Target, a bacterial phosphomevalonate dehydratase small subunit-like domain-containing protein (possibly one domain of a longer chain): MRQGILKGRGLNGGIATGEALVVKPINFFGAYMQGILSGKLSHIEDSKHDLYGKSLEGKILVFPFSIGSLAGGVSLLEAIIQGVGPKAIINTKTDGVLLAGPVFARVFYGIEVPVVDSLDGDPMKIIRNGDRLTVDGGRGTVRVHQRE
Binder, the starting nanobody: QVQLQESGGGLVMTGGSLRLSCAVSGRTDSVVAVAWFRQAPGKEREFVSGMFLKTGRTYSADSVKDRFTISRDKTKNTVYLQMNSLKPEDTAVYYCAAALSLKAFRPFAPENFDYWGQGTQVTVSS

A model of the two together, with the target as the first chain:
Amino acid sequence: MRQGILKGRGLNGGIATGEALVVKPINFFGAYMQGILSGKLSHIEDSKHDLYGKSLEGKILVFPFSIGSLAGGVSLLEAIIQGVGPKAIINTKTDGVLLAGPVFARVFYGIEVPVVDSLDGDPMKIIRNGDRLTVDGGRGTVRVHQRE
Amino acid sequence: QVQLQESGGGLVMTGGSLRLSCAVSGRTDSVVAVAWFRQAPGKEREFVSGMFLKTGRTYSADSVKDRFTISRDKTKNTVYLQMNSLKPEDTAVYYCAAALSLKAFRPFAPENFDYWGQGTQVTVSS
């Protein structure tokens, strides 16, 4: 059974292994709005998104880019700090406001969320929901493990 | 390379208060978080309260968040757990633990903590 390794740009360090969620663009402020107001985040609250009602906890999130305002990066940071955010992020292209979330989590909280983008194969076409991945944010690699 | 010593446990009546201390020594500059865990007889070890050392931000389990407060003495490497309104259900051995890095999945899971104290008994009587 052949394994695939995608190589790209490592934007935030760490190594994570987990299940892929491959989705359309996310507005992280919209995703967590009510939880931010109440102080307790849990599940995606954006009723127009594919992940509505689902938690990112323990998942490797694969999406092309984030949408929305500057509050998106801070919203993602809050999800990471509360332990309900993704383990790792794979983008086609990563916006700097979004990247601030994982970077601040590492620098100020010691929480590692690897981020990789600009892969040498299109992750939106190569990775399927439920694939097991290993993301190395230092090396900028994504290993796609085959399902049996 | 990081050593933790708990103190302040003991017997206290229901409704009482107790303050636990955790002295952290050794290579303390590499520690990103300190947390309190507890284990009652026959039960799994559970998270109680934790602190991210660089920011001072804290989190506590829902069962204790209105009664227990974690704090730090800025002049010493000592972390405290102030336990108020104690209940018999709080009876356990309390452990202090330190992490050098945290995973995003369940950051305060015991598996993420590299160094552990020996524990201190807290007993809450009726």

Numbering is sequential along each chain, not an antibody scheme. No experiment stands behind any of this: the structures were modelled, and every verdict on binding was computed from the modelled interface.

The target's site combined helix residues (Glu78 to Gln82 and Val107 to Tyr109) with loops around Glu57, Gly83 to Lys87 and Gly110 to Val113. In the starting model, the binder's CDR1 put Val32 on target Gly110. From CDR2, Phe52 lay on Tyr109 and Ile111, Lys54 and Thr55 covered Phe108, and Arg57 formed a salt bridge with Glu78. From CDR3, Leu102 made backbone hydrogen bonds to Gly110 and Glu112, Lys103 paired with Glu112, and Phe105 sat over Glu57, Gly58 and Lys87.

## Round 1: positions 57, 102, 105 and 106

The substitutions were arginine 57 to asparagine, leucine 102 to valine, phenylalanine 105 to tryptophan and arginine 106 to glutamate. Arg57 held target Glu78 and lay against Ile81 and Tyr109; Leu102 also rested on Ile111; Arg106 only grazed Glu57.

For binding to the target, this set was predicted to be strongly harmful, so the starting design stayed the best design so far. The variant had no reliable modelled pose, so its new contacts can't be read. One likely factor is that asparagine has no charge to pair with Glu78, but four changes came together.

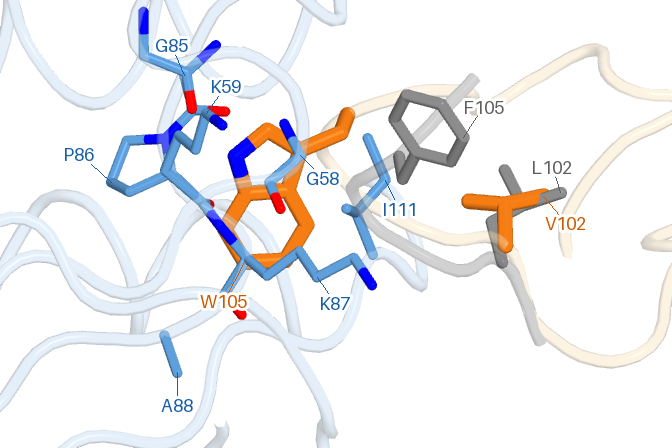
Leucine 102 to valine and phenylalanine 105 to tryptophan, laid onto the earlier pose, with old side chains gray, new ones orange and target residues, including Gly58, Lys87 and Ile111, blue. The close-ups each come from a single predicted structure, whose polar contacts are dashed; only those that persist from model to model count as bonds in the text.

## Round 2: positions 102 and 106

Here leucine 102 became phenylalanine and arginine 106 became leucine. Leu102 sat at the centre of CDR3's contact with target residues Gly110, Ile111 and Glu112, while Arg106 had little to do at the edge.

With both in place, the best design so far was predicted to remain much the better binder of the target, and it was kept. The model again gave no trustworthy placement. Phenylalanine is bulkier than leucine and may have crowded the spot beside Ile111, though the change at 106 can't be ruled out.

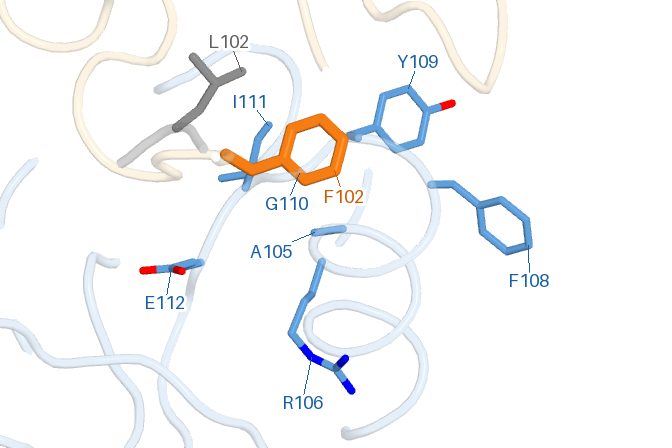
Leucine 102 to phenylalanine, laid onto the earlier pose near target residues Tyr109, Gly110, Ile111 and Glu112.

## Round 3: positions 55, 59, 101 and 102

This round combined threonine 55 to isoleucine, tyrosine 59 to lysine, serine 101 to glycine and leucine 102 to tryptophan. Thr55 packed against target Phe108 and Tyr109, Ser101 brushed Gly110 and Glu112, and Tyr59 had no lasting contact.

Per the model, the combination probably lowers affinity for the target by a wide margin, and it was dropped. No dependable pose came back. Tryptophan is far larger than leucine, so poor fit at 102 is a reasonable suspicion, but not an isolated cause.

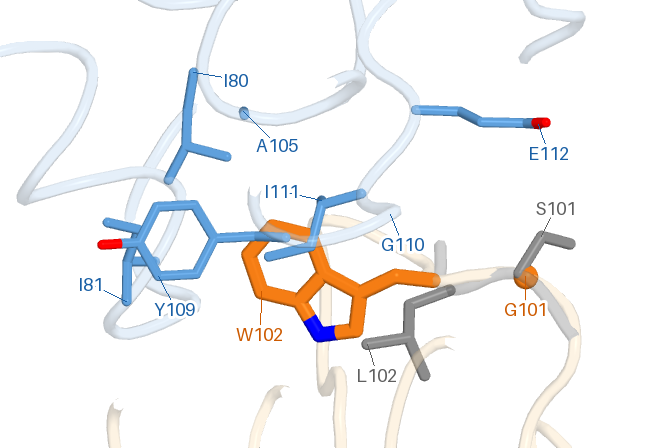
Leucine 102 to tryptophan and serine 101 to glycine, laid onto the earlier pose near target residues Ile80, Gly110, Ile111 and Glu112.

## Round 4: positions 57 and 102

Two substitutions were made: arginine 57 to serine, at the Glu78 salt bridge, and leucine 102 to isoleucine, at the contact with target Ile111.

Predicted binding of this binder to the target, given the pair, dropped sharply, and the starting design held its place. The interface could not be modelled with confidence. Serine is short and neutral, so it could not replace arginine's charge opposite Glu78. Isoleucine is as greasy as leucine but differently shaped, and its share of the loss is unknown.

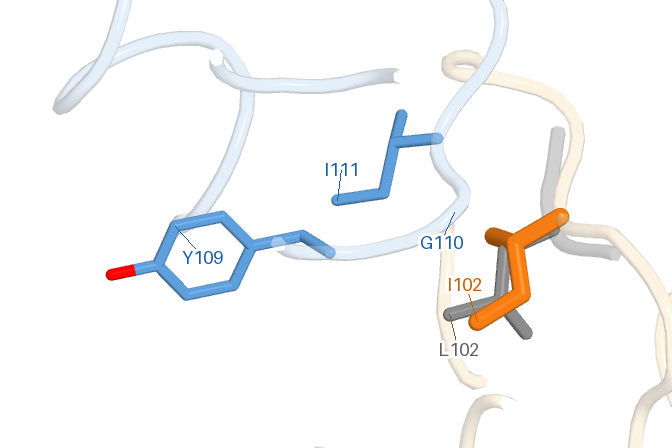
Leucine 102 to isoleucine, near target residues Tyr109, Gly110 and Ile111.

## Round 5: positions 32, 52, 55 and 59

The four substitutions were valine 32 to threonine, phenylalanine 52 to glycine, threonine 55 to aspartate and tyrosine 59 to tryptophan. Val32 touched target Gly110, Phe52 covered Tyr109 and Ile111, and Thr55 lay on Phe108 and Tyr109. Tyr59 had no steady partner.

The set was predicted to leave the binder a much weaker one, and nothing was carried forward. Its contacts were too uncertain to interpret. Glycine has no side chain to cover Tyr109 and Ile111, which probably hurt, though the other three changes may have added to the damage.

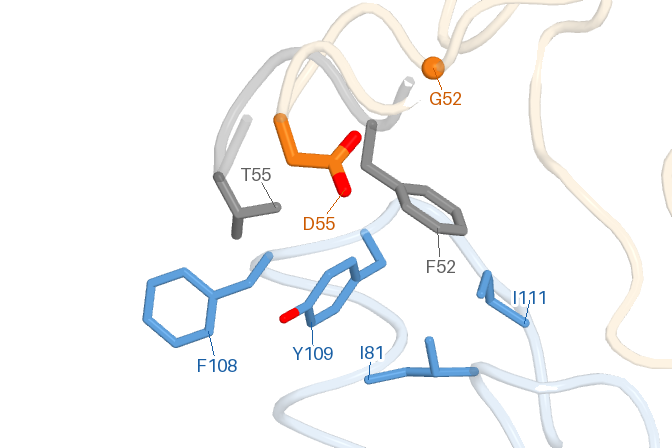
Threonine 55 to aspartate and phenylalanine 52 to glycine, near target residues Ile81, Phe108, Tyr109 and Ile111.

## Round 6: positions 57, 59, 101 and 105

Arginine 57 went to tryptophan, tyrosine 59 to serine, serine 101 to histidine and phenylalanine 105 to asparagine. This touched the Glu78 salt bridge, Ser101's light contact with target Gly110 and Glu112, and the Phe105 packing on Glu57, Gly58 and Lys87.

For binding to the target, the combination was predicted to be severely harmful, leaving the starting design in front. Once more there was no reliable pose. Tryptophan offers a large surface but no positive charge for Glu78, which may be part of the explanation.

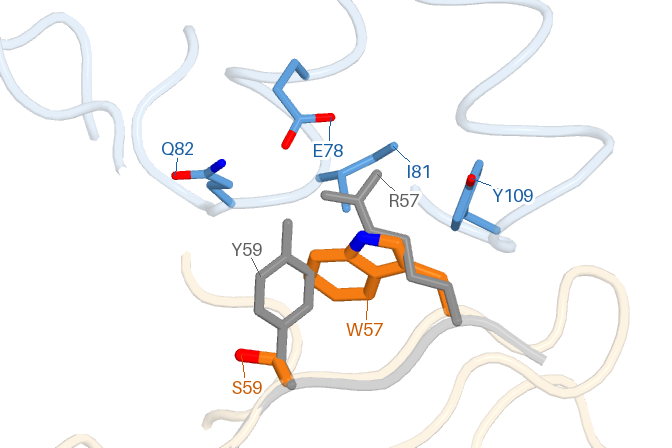
Arginine 57 to tryptophan and tyrosine 59 to serine, laid onto the earlier pose near target residues Glu78, Ile81, Gln82 and Tyr109.

## Round 7: positions 32 and 102

Valine 32 to phenylalanine was paired with leucine 102 to valine. The two old residues were neighbours in function: Val32 packed on target Gly110, and Leu102 bonded to Gly110 through its backbone while covering Ile111.

If the pair went ahead, the best design so far was predicted to be by far the better binder of the target, so it stayed. The new contacts could not be determined. Valine is smaller than leucine and would cover less of Ile111, but the bulkier residue at 32 is an equally open suspect.

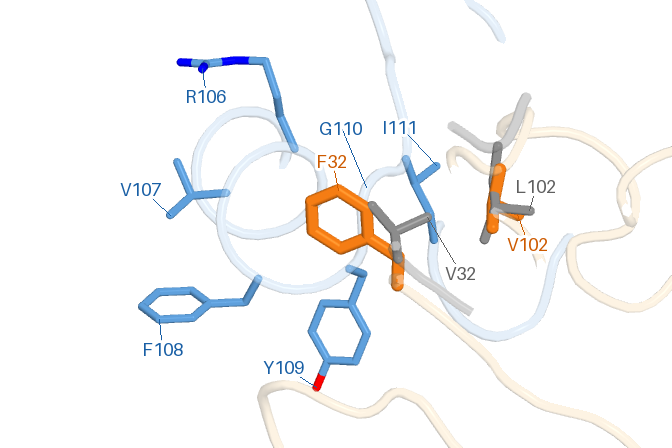
Leucine 102 to valine and valine 32 to phenylalanine, near target residues Tyr109, Gly110 and Ile111.

## Round 8: positions 54, 105, 106 and 107

The substitutions were lysine 54 to isoleucine, phenylalanine 105 to glutamine, arginine 106 to proline and proline 107 to tryptophan. Lys54 packed on target Phe108, Phe105 on Glu57, Gly58 and Lys87, and Pro107 on Gly83; Arg106 barely reached Glu57.

Per the model, this set probably boosts affinity for the target, and all four became part of the best design so far. Ile54 stayed on Phe108. Gln105 hydrogen-bonded to the backbone of Gly58 and Gly85, and Trp107 to that of Ile80 while also packing on Gly83 and Ile111. Lys103 lost its salt bridge with Glu112 but stayed against it. The broad, aromatic Trp107 probably helped, although the round doesn't separate it from the rest.

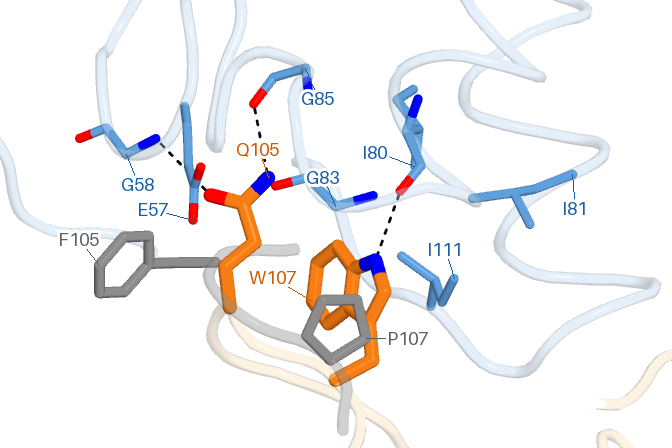
Phenylalanine 105 to glutamine and proline 107 to tryptophan, near target residues Gly58, Ile80, Gly83, Gly85 and Ile111.

## Round 9: positions 52 and 57

Working from the new background, phenylalanine 52 became leucine and arginine 57 became proline. Phe52 covered target Tyr109 and Ile111; Arg57 still paired with Glu78.

Predicted binding of this binder to the target, given both changes, fell steeply, and the round 8 design was retained. The model could not settle on an interface. Proline cannot form a salt bridge with Glu78, a likely contributor, while leucine also gave up the aromatic ring at 52.

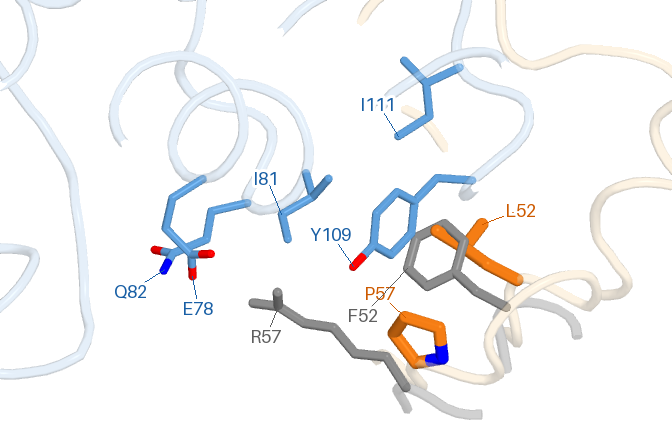
Arginine 57 to proline and phenylalanine 52 to leucine, near target residues Glu78, Ile81, Tyr109 and Ile111.

## Round 10: positions 55 and 105

Threonine 55 to valine was tried with glutamine 105 to tyrosine. Thr55 lay on target Phe108 and Tyr109, and Gln105 held the backbone of Gly58 and Gly85.

The pair was predicted to leave an about equally good binder, so the round 8 design was kept unchanged. Val55 kept both of its contacts. Tyr105 lost the two hydrogen bonds but packed on Gln82 and Gly83, and Trp107 shifted towards Ile80 and Ile81. Gains and losses may simply have offset each other.

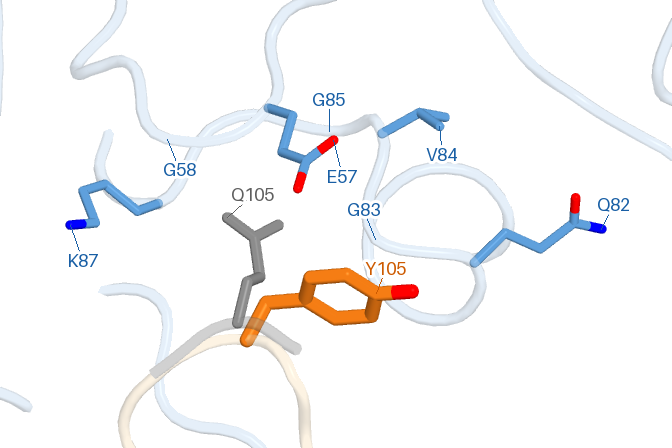
Glutamine 105 to tyrosine, near target residues Glu57, Gly58, Gln82, Gly83 and Gly85.

## Round 11: positions 55 and 103

Threonine 55 to valine returned, this time with lysine 103 to arginine. Lys103 was packed on target Glu112.

For binding to the target, this combination was predicted to be beneficial, and both substitutions were carried forward. Val55 again covered Phe108 and Tyr109, while Arg103 only skimmed Glu112 in this model. The contacts therefore don't explain the gain. Valine's greasier side chain suits Phe108, and arginine preserves the positive charge near Glu112, but neither can be credited alone.

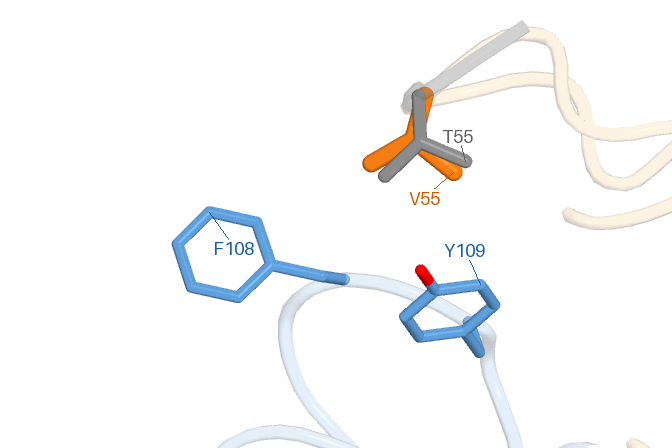
Threonine 55 to valine, near target residues Phe108 and Tyr109.

## Round 12: positions 54 and 105

Isoleucine 54 went back to lysine, and glutamine 105 again went to tyrosine. Ile54 packed on target Phe108; Gln105 touched Glu57 and Gly83 besides bonding to the backbone of Gly58 and Gly85.

If the two went ahead, the best design so far was predicted to be the better binder of the target, so both were rejected. Lys54 still reached Phe108, and Tyr105 packed on Glu57, Gln82 and Gly83 without the hydrogen bonds. A charged lysine is probably less at ease than isoleucine against an aromatic ring, but the loss could belong to either change.

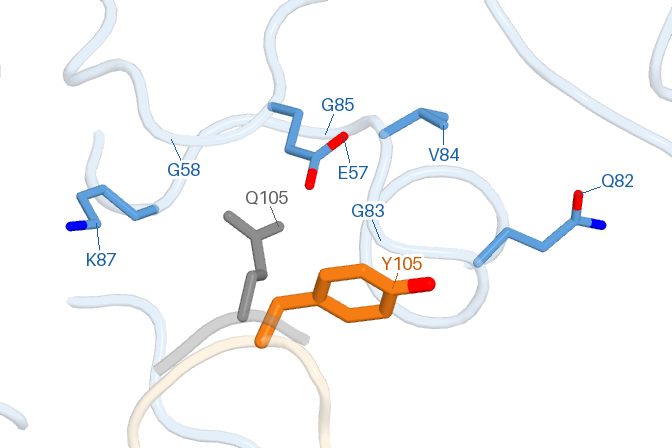
Glutamine 105 to tyrosine in the updated background, near target residues Glu57, Gly58, Gln82, Gly83 and Gly85.

## Round 13: positions 57, 105, 107 and 109

This round joined arginine 57 to proline, glutamine 105 to tyrosine, tryptophan 107 to proline and alanine 109 to serine. At stake were the Glu78 salt bridge, Gln105's hydrogen bonds, and Trp107's hold on target Ile80, Gly83 and Ile111. Ala109 had no steady contact.

Per the model, the set probably lowers affinity for the target drastically, and the round 11 design stood. There was no credible pose to examine. Losing both arginine's charge and tryptophan's large surface is a plausible cause.

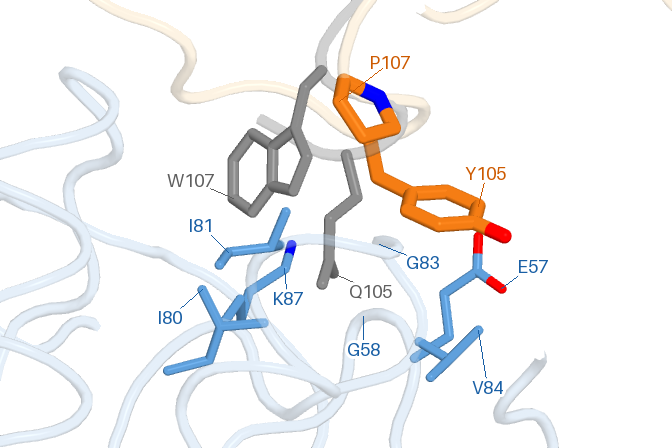
Glutamine 105 to tyrosine and tryptophan 107 to proline, laid onto the earlier pose near target residues Gly58, Ile80, Ile81 and Gly83.

## Round 14: positions 52 and 104

Phenylalanine 52 became tyrosine and alanine 104 became tyrosine. Phe52 covered target Tyr109 and Ile111, whereas Ala104 had no steady contact by this stage.

Predicted binding of this binder to the target, given the two tyrosines, rose, and both were kept. Tyr52 held the same two residues, Tyr104 found no lasting partner, and Gln105 stopped packing on Gly83. Tyrosine preserves the aromatic ring at 52, which fits the unchanged packing, but the contacts don't show where the improvement came from.

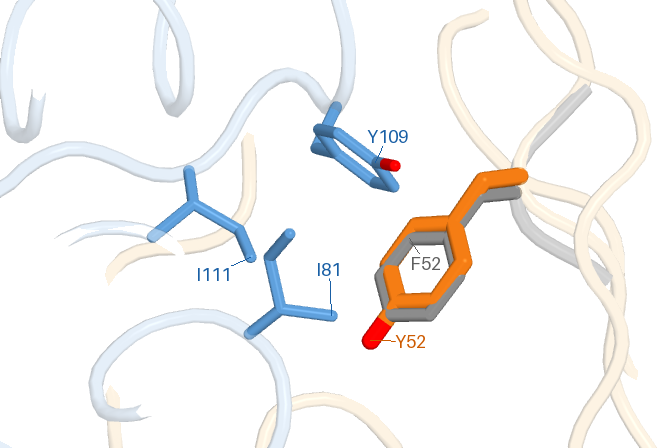
Phenylalanine 52 to tyrosine, near target residues Ile81, Tyr109 and Ile111.

## Round 15: positions 32 and 55

Valine 32 to alanine was combined with valine 55 to glutamate. Val32 packed on target Gly110, and Val55 on Phe108 and Tyr109.

The pair was predicted to leave a far weaker binder, so the round 14 design remained the best. Ala32 only skimmed Tyr109 and Gly110. Glu55 kept its packing and even gained a backbone hydrogen bond with Phe108. A negative charge set against a greasy ring is a likely penalty, though the smaller residue at 32 may share the blame.

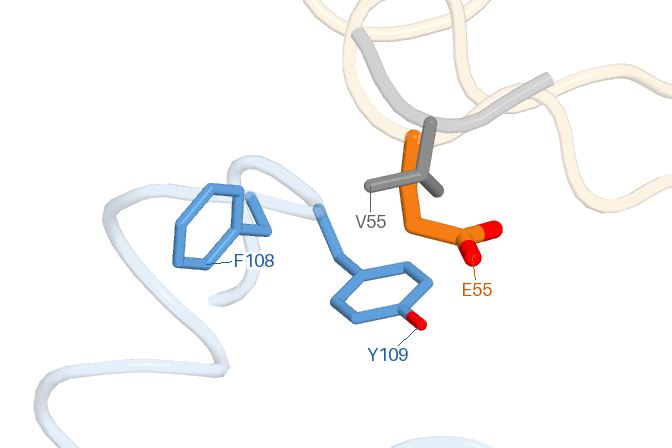
Valine 55 to glutamate, near target residues Phe108 and Tyr109.

## The design that came out on top

The round 14 design finished as the overall best, predicted to bind far better than the starting nanobody: QVQLQESGGGLVMTGGSLRLSCAVSGRTDSVVAVAWFRQAPGKEREFVSGMYLIVGRTYSADSVKDRFTISRDKTKNTVYLQMNSLKPEDTAVYYCAAALSLRYQPWFAPENFDYWGQGTQVTVSS

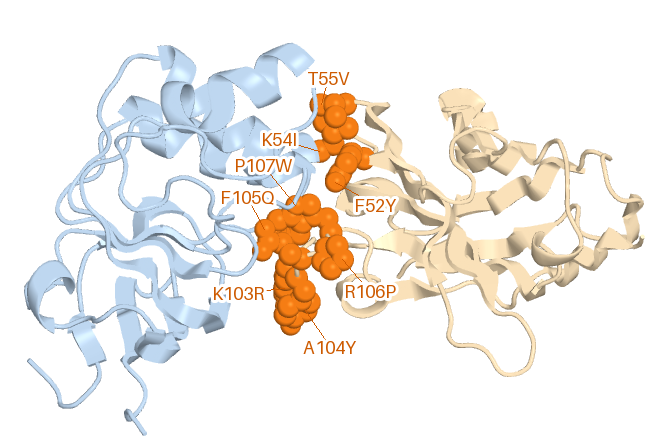
The whole final complex, with the target pale blue, the binder pale orange and the side chains that differ from the start shown as orange spheres.

## What this target wants from a binder

The predictions favored an arginine at binder position 57, facing target Glu78. Asparagine, serine, tryptophan and proline all appeared there only in strongly losing sets, and none can supply the positive charge. They also favored leucine at 102, over Ile111; valine, isoleucine, phenylalanine and tryptophan all sat in failed combinations. Since companions changed each time, both lessons are strong suspicions rather than proof.

Position 52 favored an aromatic side chain against Tyr109 and Ile111: tyrosine came through in a winning pair, while glycine and leucine fell in losing ones. Near Phe108, isoleucine at 54 and valine at 55 looked suitable, and acidic residues at 55 are best avoided. Valine at 32 is worth keeping, as threonine, phenylalanine and alanine all featured in heavy losses.

In CDR3, the predictions favored tryptophan at 107, spanning Ile80, Ile81 and Ile111, and a polar glutamine at 105, reaching the backbone of Gly58 and Gly85. Tyrosine at 105 never featured in a gain. A positive charge at 103 suits Glu112, and the final model showed Arg103 in a salt bridge with it. Tyrosine at 104 and proline at 106 came along in winning sets without steady contacts of their own, so their value remains unexplained.